Q: The target is a bacterial DUF5615 domain-containing protein.

Target sequence: MRDLELRDAEDPEIFEAAKDQKAIVMTKDSDFVDLVERLGSPPQIIWLTCGNTSNAKLREILSETLPKALKILATGETLVEISGD

Starting minibinder sequence: RIRIIVIIEADPDRTVTIIVIVNGQIVFDVTAPYADVEDEARERNRDGVEVEVEYDPDTNTLTVSVTADGELLIYVELPLDQPFRLLVDVENDN

Predicted complex (target, then binder):
Amino acid sequence: MRDLELRDAEDPEIFEAAKDQKAIVMTKDSDFVDLVERLGSPPQIIWLTCGNTSNAKLREILSETLPKALKILATGETLVEISGD
Amino acid sequence: RIRIIVIIEADPDRTVTIIVIVNGQIVFDVTAPYADVEDEARERNRDGVEVEVEYDPDTNTLTVSVTADGELLIYVELPLDQPFRLLVDVENDN
């Protein structure tokens, strides 16, 4: 079975919707990082690399880091990584 | 397998749009002024996926949480001090 084909069919549609809206995509999926590297911004990406953390820990990490990431992206950056430290 | 897309748009006229999409279907869709969004969101909830929206005017902060089958899948706190468009992509294989 080719789970990759099903993911590719969904990810490009989400990427194009975010591009049309000039949106920031927040995701754990590296496929969106690969897409923006090949196709360019927009969209901008917040890439979550926090691993297998509990939902409570993820909430704590995002409360501290997401406002900062949004400010960085507002200066024109294409990609911000949130790794949880 | 469940895929959730949460779209949050804060516009310059101080309105916010929150859309939740589950496996390609829109299950929640609200557009309202910041002051009204919490009440409008409460009226829009559907069975199966619970979307909770809070707005704190003292901090100008929007909180959005999405729960499915009793498990919290997405939680974000967003300052609305400037416009943005945010798409949150969540995939859960179980």

A: All structures and binding effects here come from computation, not measurement.

Q: The first design changes binder Q to E at position 82 and D to N at position 89. True or false: it and the start are predicted to bind about equally?

A: True, so the start remains the running best. Binder loop residue 82 loses a faint contact with target A74. On binder strand 7, N89 keeps the hydrogen bonds to target M26 and T27 and removes a negative charge near target D29, but the pair brings no net gain.

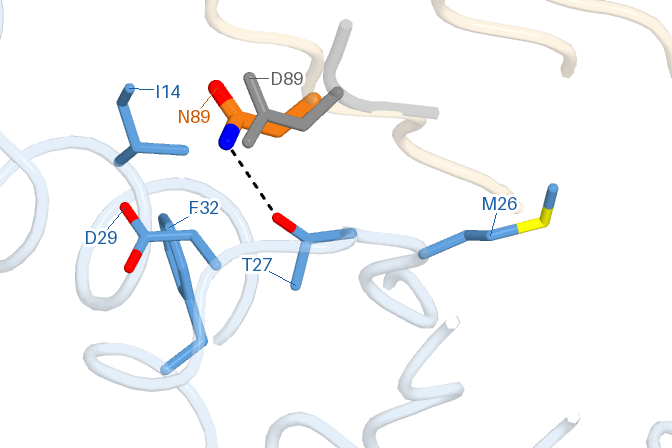
D to N at position 89, with the old side chain gray, the new one orange, and target I14, M26, T27, D29 and F32 blue. The close-ups each come from a single predicted structure, whose polar contacts are dashed; a bond that most other predictions lack is treated as absent in the text.

Q: Where does L to I at position 72 land relative to the running best?

A: On par in the predictions, so it is not kept. Binder L72, on strand 6, makes a backbone hydrogen bond to target N55, whereas isoleucine only grazes target N55 and R59.

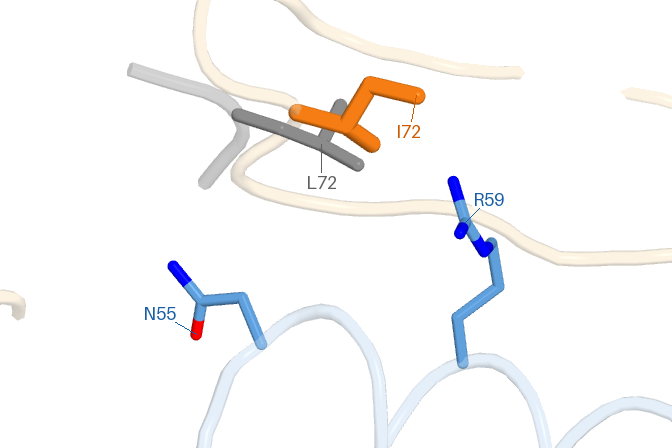
L to I at position 72, beside target N55 and R59.

Q: How does L to P at position 86 change affinity?

A: It is predicted to lower it sharply. Binder L86, on strand 7, rests against target I24, and with proline no reliable complex emerges. Proline lacks a backbone NH and may distort a strand whose neighboring residues pair with the target's backbone.

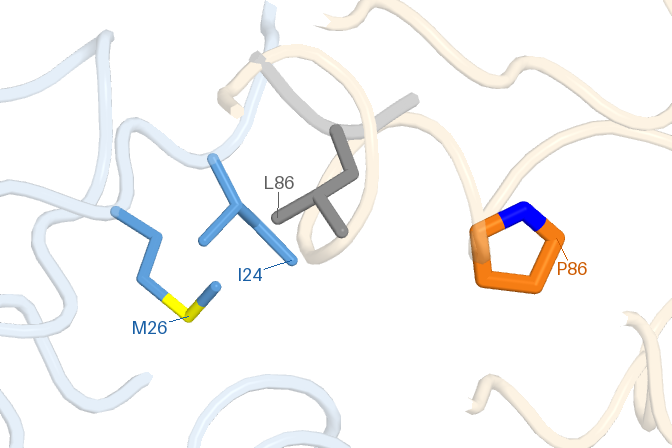
L to P at position 86, overlaid on the earlier pose with target I24 and M26.

Q: Is L to F at position 86, with E to Q at position 91, likely to strengthen binding?

A: No, the pair is predicted to be neutral and is dropped. Binder F86 reaches target M26 and I46 as well as I24, and binder Q91 replaces a like-charge approach to target D29 with a hydrogen bond. However, binder L78 and P79 lose target L66 and P67, perhaps offsetting those gains.

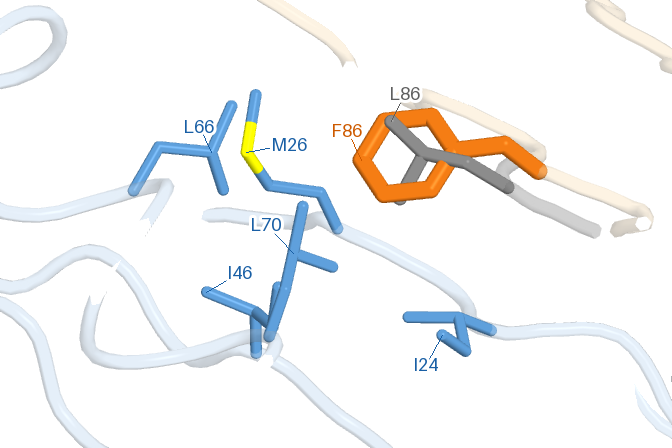
L to F at position 86, among target I24, M26, I46, L66 and L70.

Q: True or false: E to L at position 77 leaves predicted binding about the same?

A: True, and E77 stays. This strand 6 glutamate hydrogen-bonds to target S63, while leucine merely brushes target S63, L66 and P67. That bond seems dispensable.

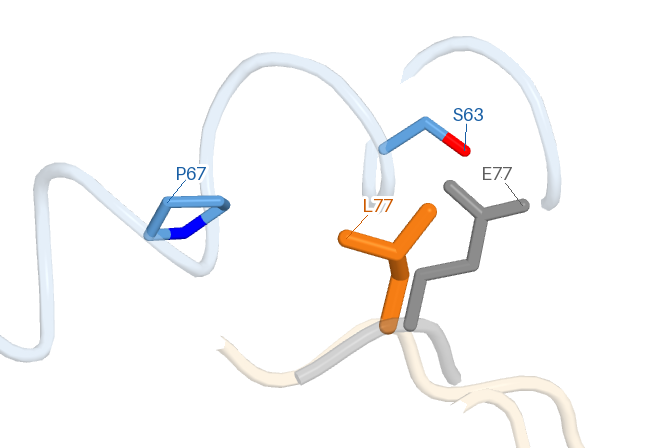
E to L at position 77, near target S63 and P67.

Q: Where does a design with Y to F at position 75 and V to L at position 76 land?

A: Above the running best in predicted binding, so both edits carry forward. On strand 6, binder F75 lies against target R59 as tyrosine does. Binder L76 trades valine's packing on target L66 for light contacts with target M26, L62 and L66. Elsewhere, binder I26 meets target R7, and binder N92 hydrogen-bonds to target N55. The longer leucine may suit that hydrophobic patch, but neither edit can be credited alone.

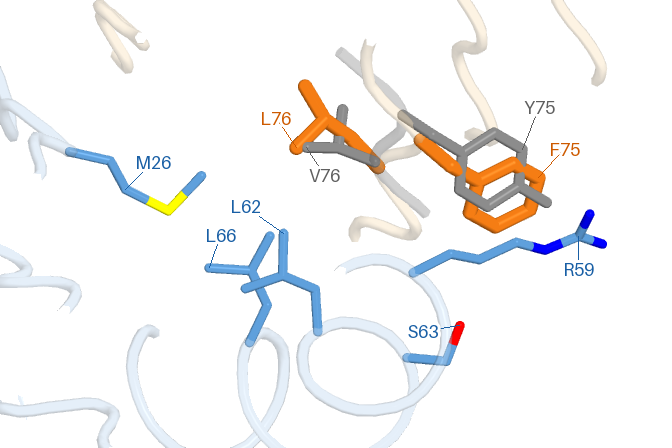
Y to F at position 75 and V to L at position 76, with target M26, R59, L62, S63 and L66.

Q: What does D to S at position 89 do to affinity?

A: Predicted affinity falls steeply. Serine keeps the backbone pairing with target M26, removes a like charge near target D11, and adds contacts with target T27 and F32. Binder R3 and E9 lose hydrogen bonds to target A9 and M1, but the local contacts don't explain the fall.

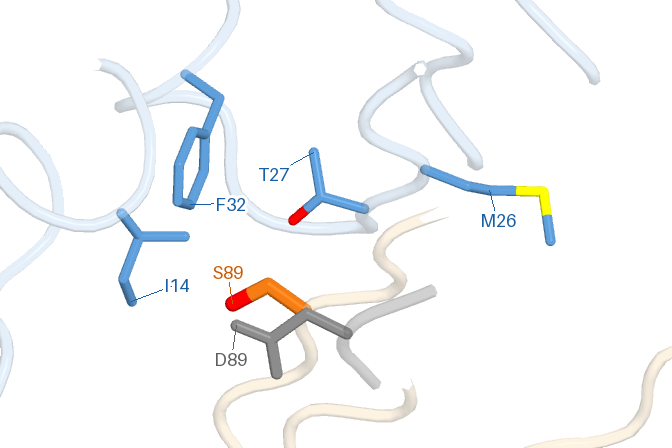
D to S at position 89, with target I14, M26, T27 and F32.

Q: Should E to T at position 9, with L to I at position 87, strengthen binding?

A: No, the modelled effect is neutral, and neither is kept. Binder T9, on strand 1, loses glutamate's hold on target M1. Binder I87 preserves the backbone bonds to target I24 and M26, while its side chain moves from target I14 to A18 and A23.

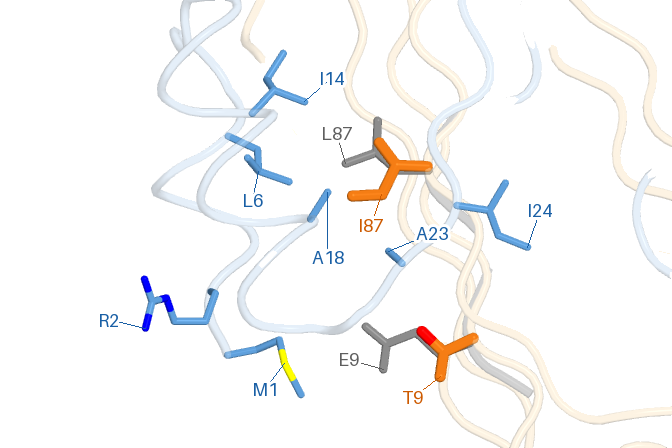
L to I at position 87 and E to T at position 9, with target M1, R2, L6, I14, A18, A23 and I24.

Q: True or false: a design with L to A at position 86 matches the running best?

A: False; it is predicted to bind far worse. Alanine only skims target A23 and I24, and is probably too short to replace leucine's packing against target I24.

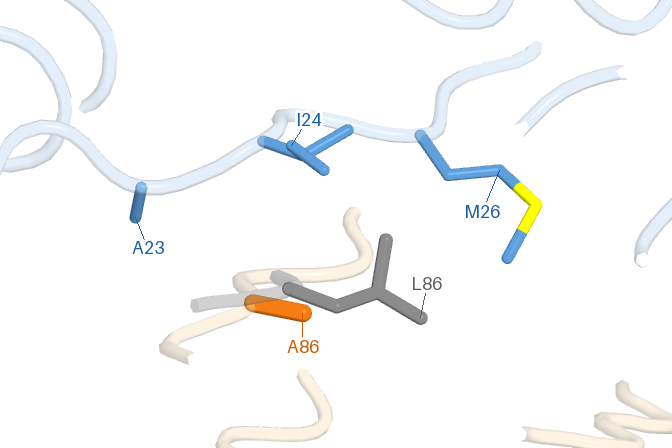
L to A at position 86, beside target A23, I24 and M26.

Q: Where does I to T at position 74 stand against the running best?

A: Below it, by prediction. Binder I74, on strand 6, lightly touches target L58 and L62, while threonine makes no lasting contact. A smaller, polar side chain probably suits these helix leucines poorly.

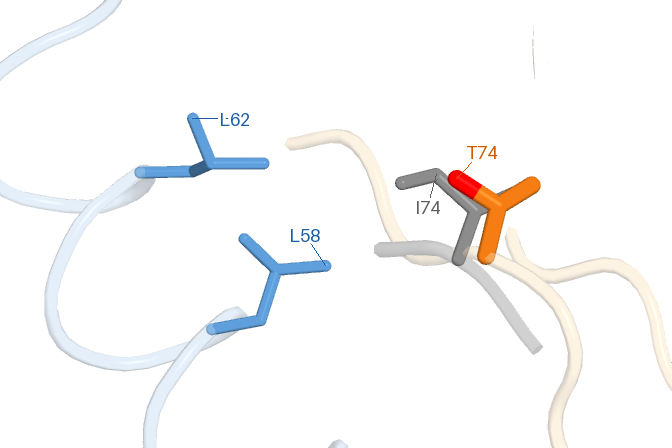
I to T at position 74, near target L58 and L62.

Q: How do R to H at position 85 and N to S at position 92 affect affinity?

A: They are expected to leave it about unchanged, so neither carries forward. On strand 7, binder H85 loses target M1 but retains packing with target Q21 and A23 and the backbone bond to target I24. Binder S92 gives up the hydrogen bond to target N55.

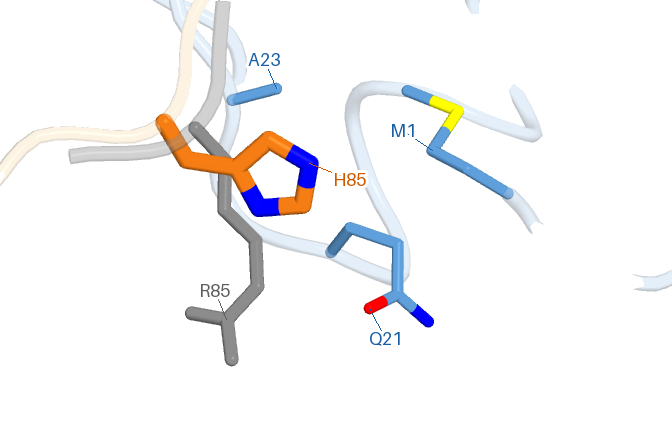
R to H at position 85, with target M1, Q21 and A23.

Q: Is L to F at position 76, with L to V at position 86, likely to help?

A: No, predicted binding is much weaker, and the binder shifts on the target. Binder F76 keeps only a glancing contact with target L62, and binder V86 meets target M26 instead of I24. Either edit, or both, could be responsible.

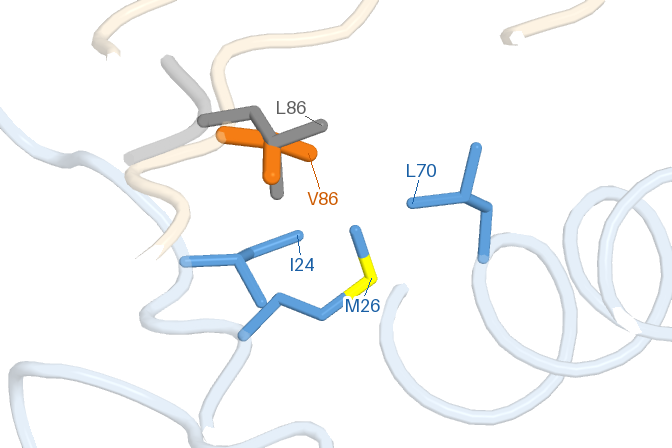
L to V at position 86, with target I24, M26 and L70.

Q: True or false: I to M at position 26, with L to R at position 86, makes little difference?

A: False; computed binding is far worse. In the running best, binder I26 on strand 3 touches target R7, and binder L86 touches target I24. This design finds no dependable placement. A charge at the hydrophobic contact is a plausible cause, though this pair alone cannot show that.

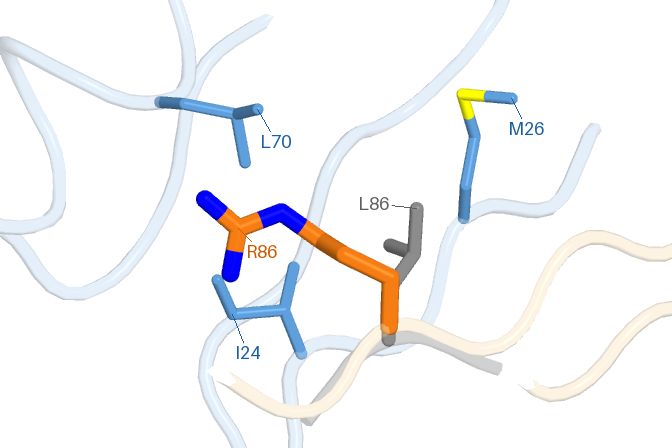
L to R at position 86, overlaid on the earlier pose with target I24, M26 and L70.

Q: Where does I to M at position 26 land by itself?

A: Level with the running best in the predictions, and it is not kept. Methionine loses the contact with target R7 at no evident cost, which points to binder R86 as the previous design's problem.

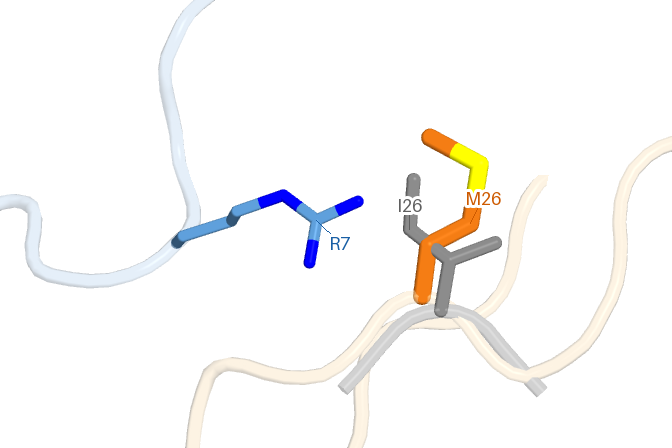
I to M at position 26, near target R7.

Q: How does L to N at position 86 change affinity?

A: The prediction is a large drop. Leucine's contact with target I24 gives way to no convincing bound arrangement. Asparagine is close to leucine in size but polar, suggesting that this site needs hydrophobic character as well as bulk.

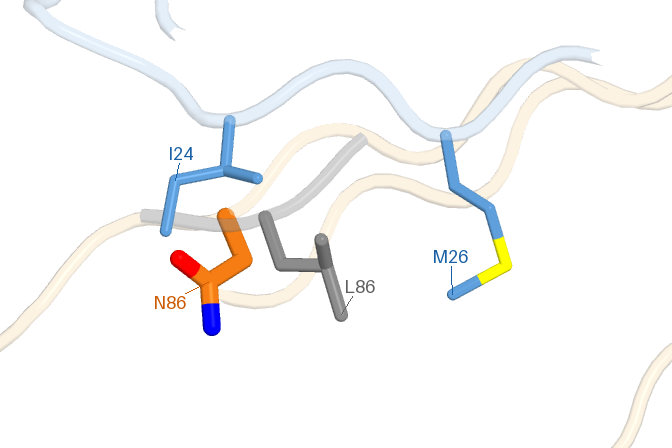
L to N at position 86, with target I24 and M26.

Q: Are D to R at position 29 and R to P at position 85 likely to strengthen binding?

A: No, they are predicted to weaken it. Reversing the charge of binder D29, on strand 3, removes its salt bridge with target R2. Binder P85 keeps target A23 and the backbone bond to target I24 but loses target M1 and Q21, and the binder repositions. The two effects cannot be separated.

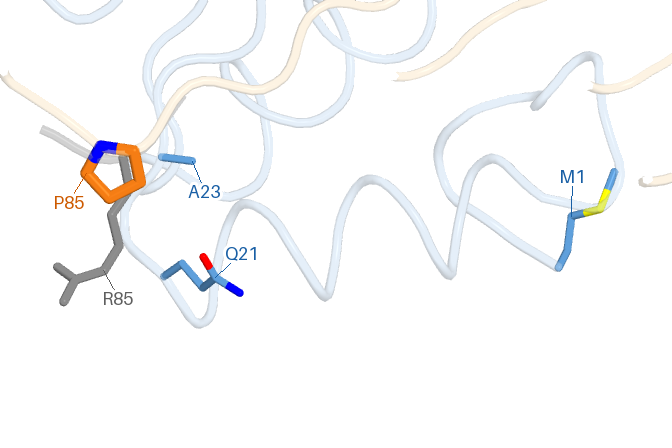
R to P at position 85, with target M1, Q21 and A23.

Q: True or false: I to K at position 74 ties with the running best?

A: False; modelled binding is worse. The light contacts with target L58 and L62 disappear, and the binder sits differently. As with threonine, the likely difficulty is a polar group at a nonpolar patch.

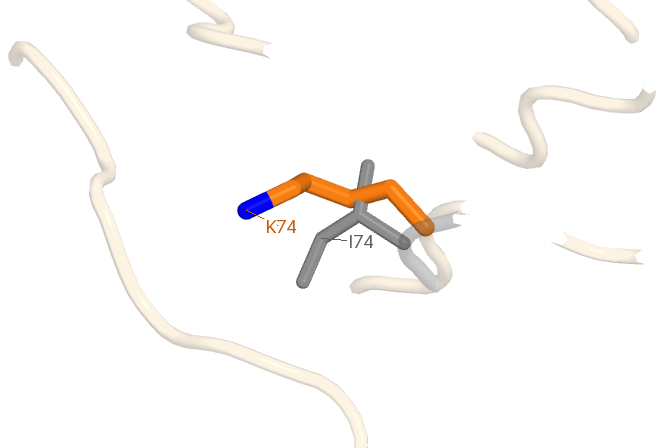
I to K at position 74, with the old binder overlaid on the new pose and no target residue close enough to draw.

Q: Where does L to Y at position 78 land?

A: Above the running best in predicted binding, and it is kept. Binder L78, on strand 6, leans on target L66, while tyrosine reaches target P67 and L70. Its broad ring may cover this part of the helix better. Binder G70 and L72 also gain contacts with target N55, although binder P79 loses target P67.

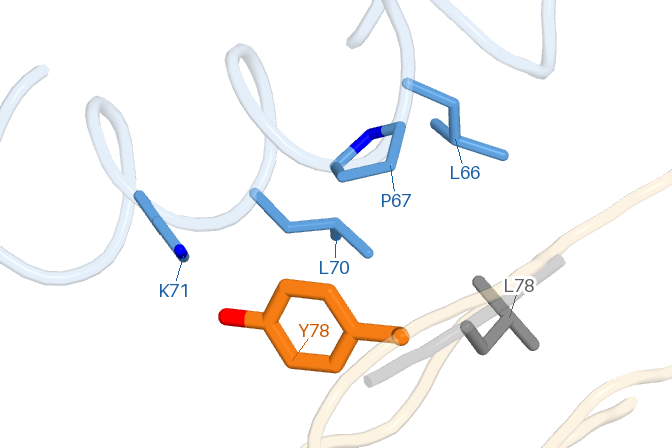
L to Y at position 78, with target L66, P67, L70 and K71.

Q: Which design is best overall?

A: The one combining Y to F at position 75, V to L at position 76 and L to Y at position 78. It is predicted to bind far better than the start, with a confidently modelled interface.

Final sequence: RIRIIVIIEADPDRTVTIIVIVNGQIVFDVTAPYADVEDEARERNRDGVEVEVEYDPDTNTLTVSVTADGELLIFLEYPLDQPFRLLVDVENDN

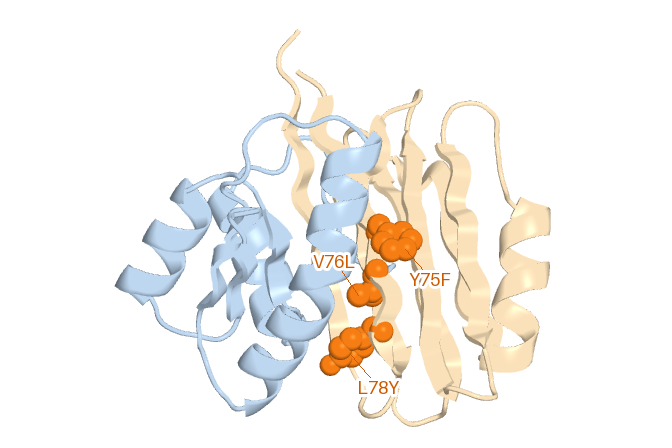
The final complex, with the target pale blue, the binder pale orange, and side chains that differ from the start as orange spheres.

Q: What does this target want from a binder?

A: The predictions favor a strand whose positions 85, 87 and 89 pair with the backbone of target I24 and M26. Binder position 86 needs a sizable hydrophobic side chain: leucine, or phenylalanine as seen in one paired edit. Binder position 89 favors aspartate over serine, with asparagine tolerated in a pair.

The gains come from binder strand 6, facing the target's helical surface: F75 and L76 together, then aromatic Y78, with hydrophobic I74 retained. In the binder, the predictions argue against proline, small, polar or charged residues at 86, polar or charged ones at 74, and the combinations F76 with V86 and R29 with P85.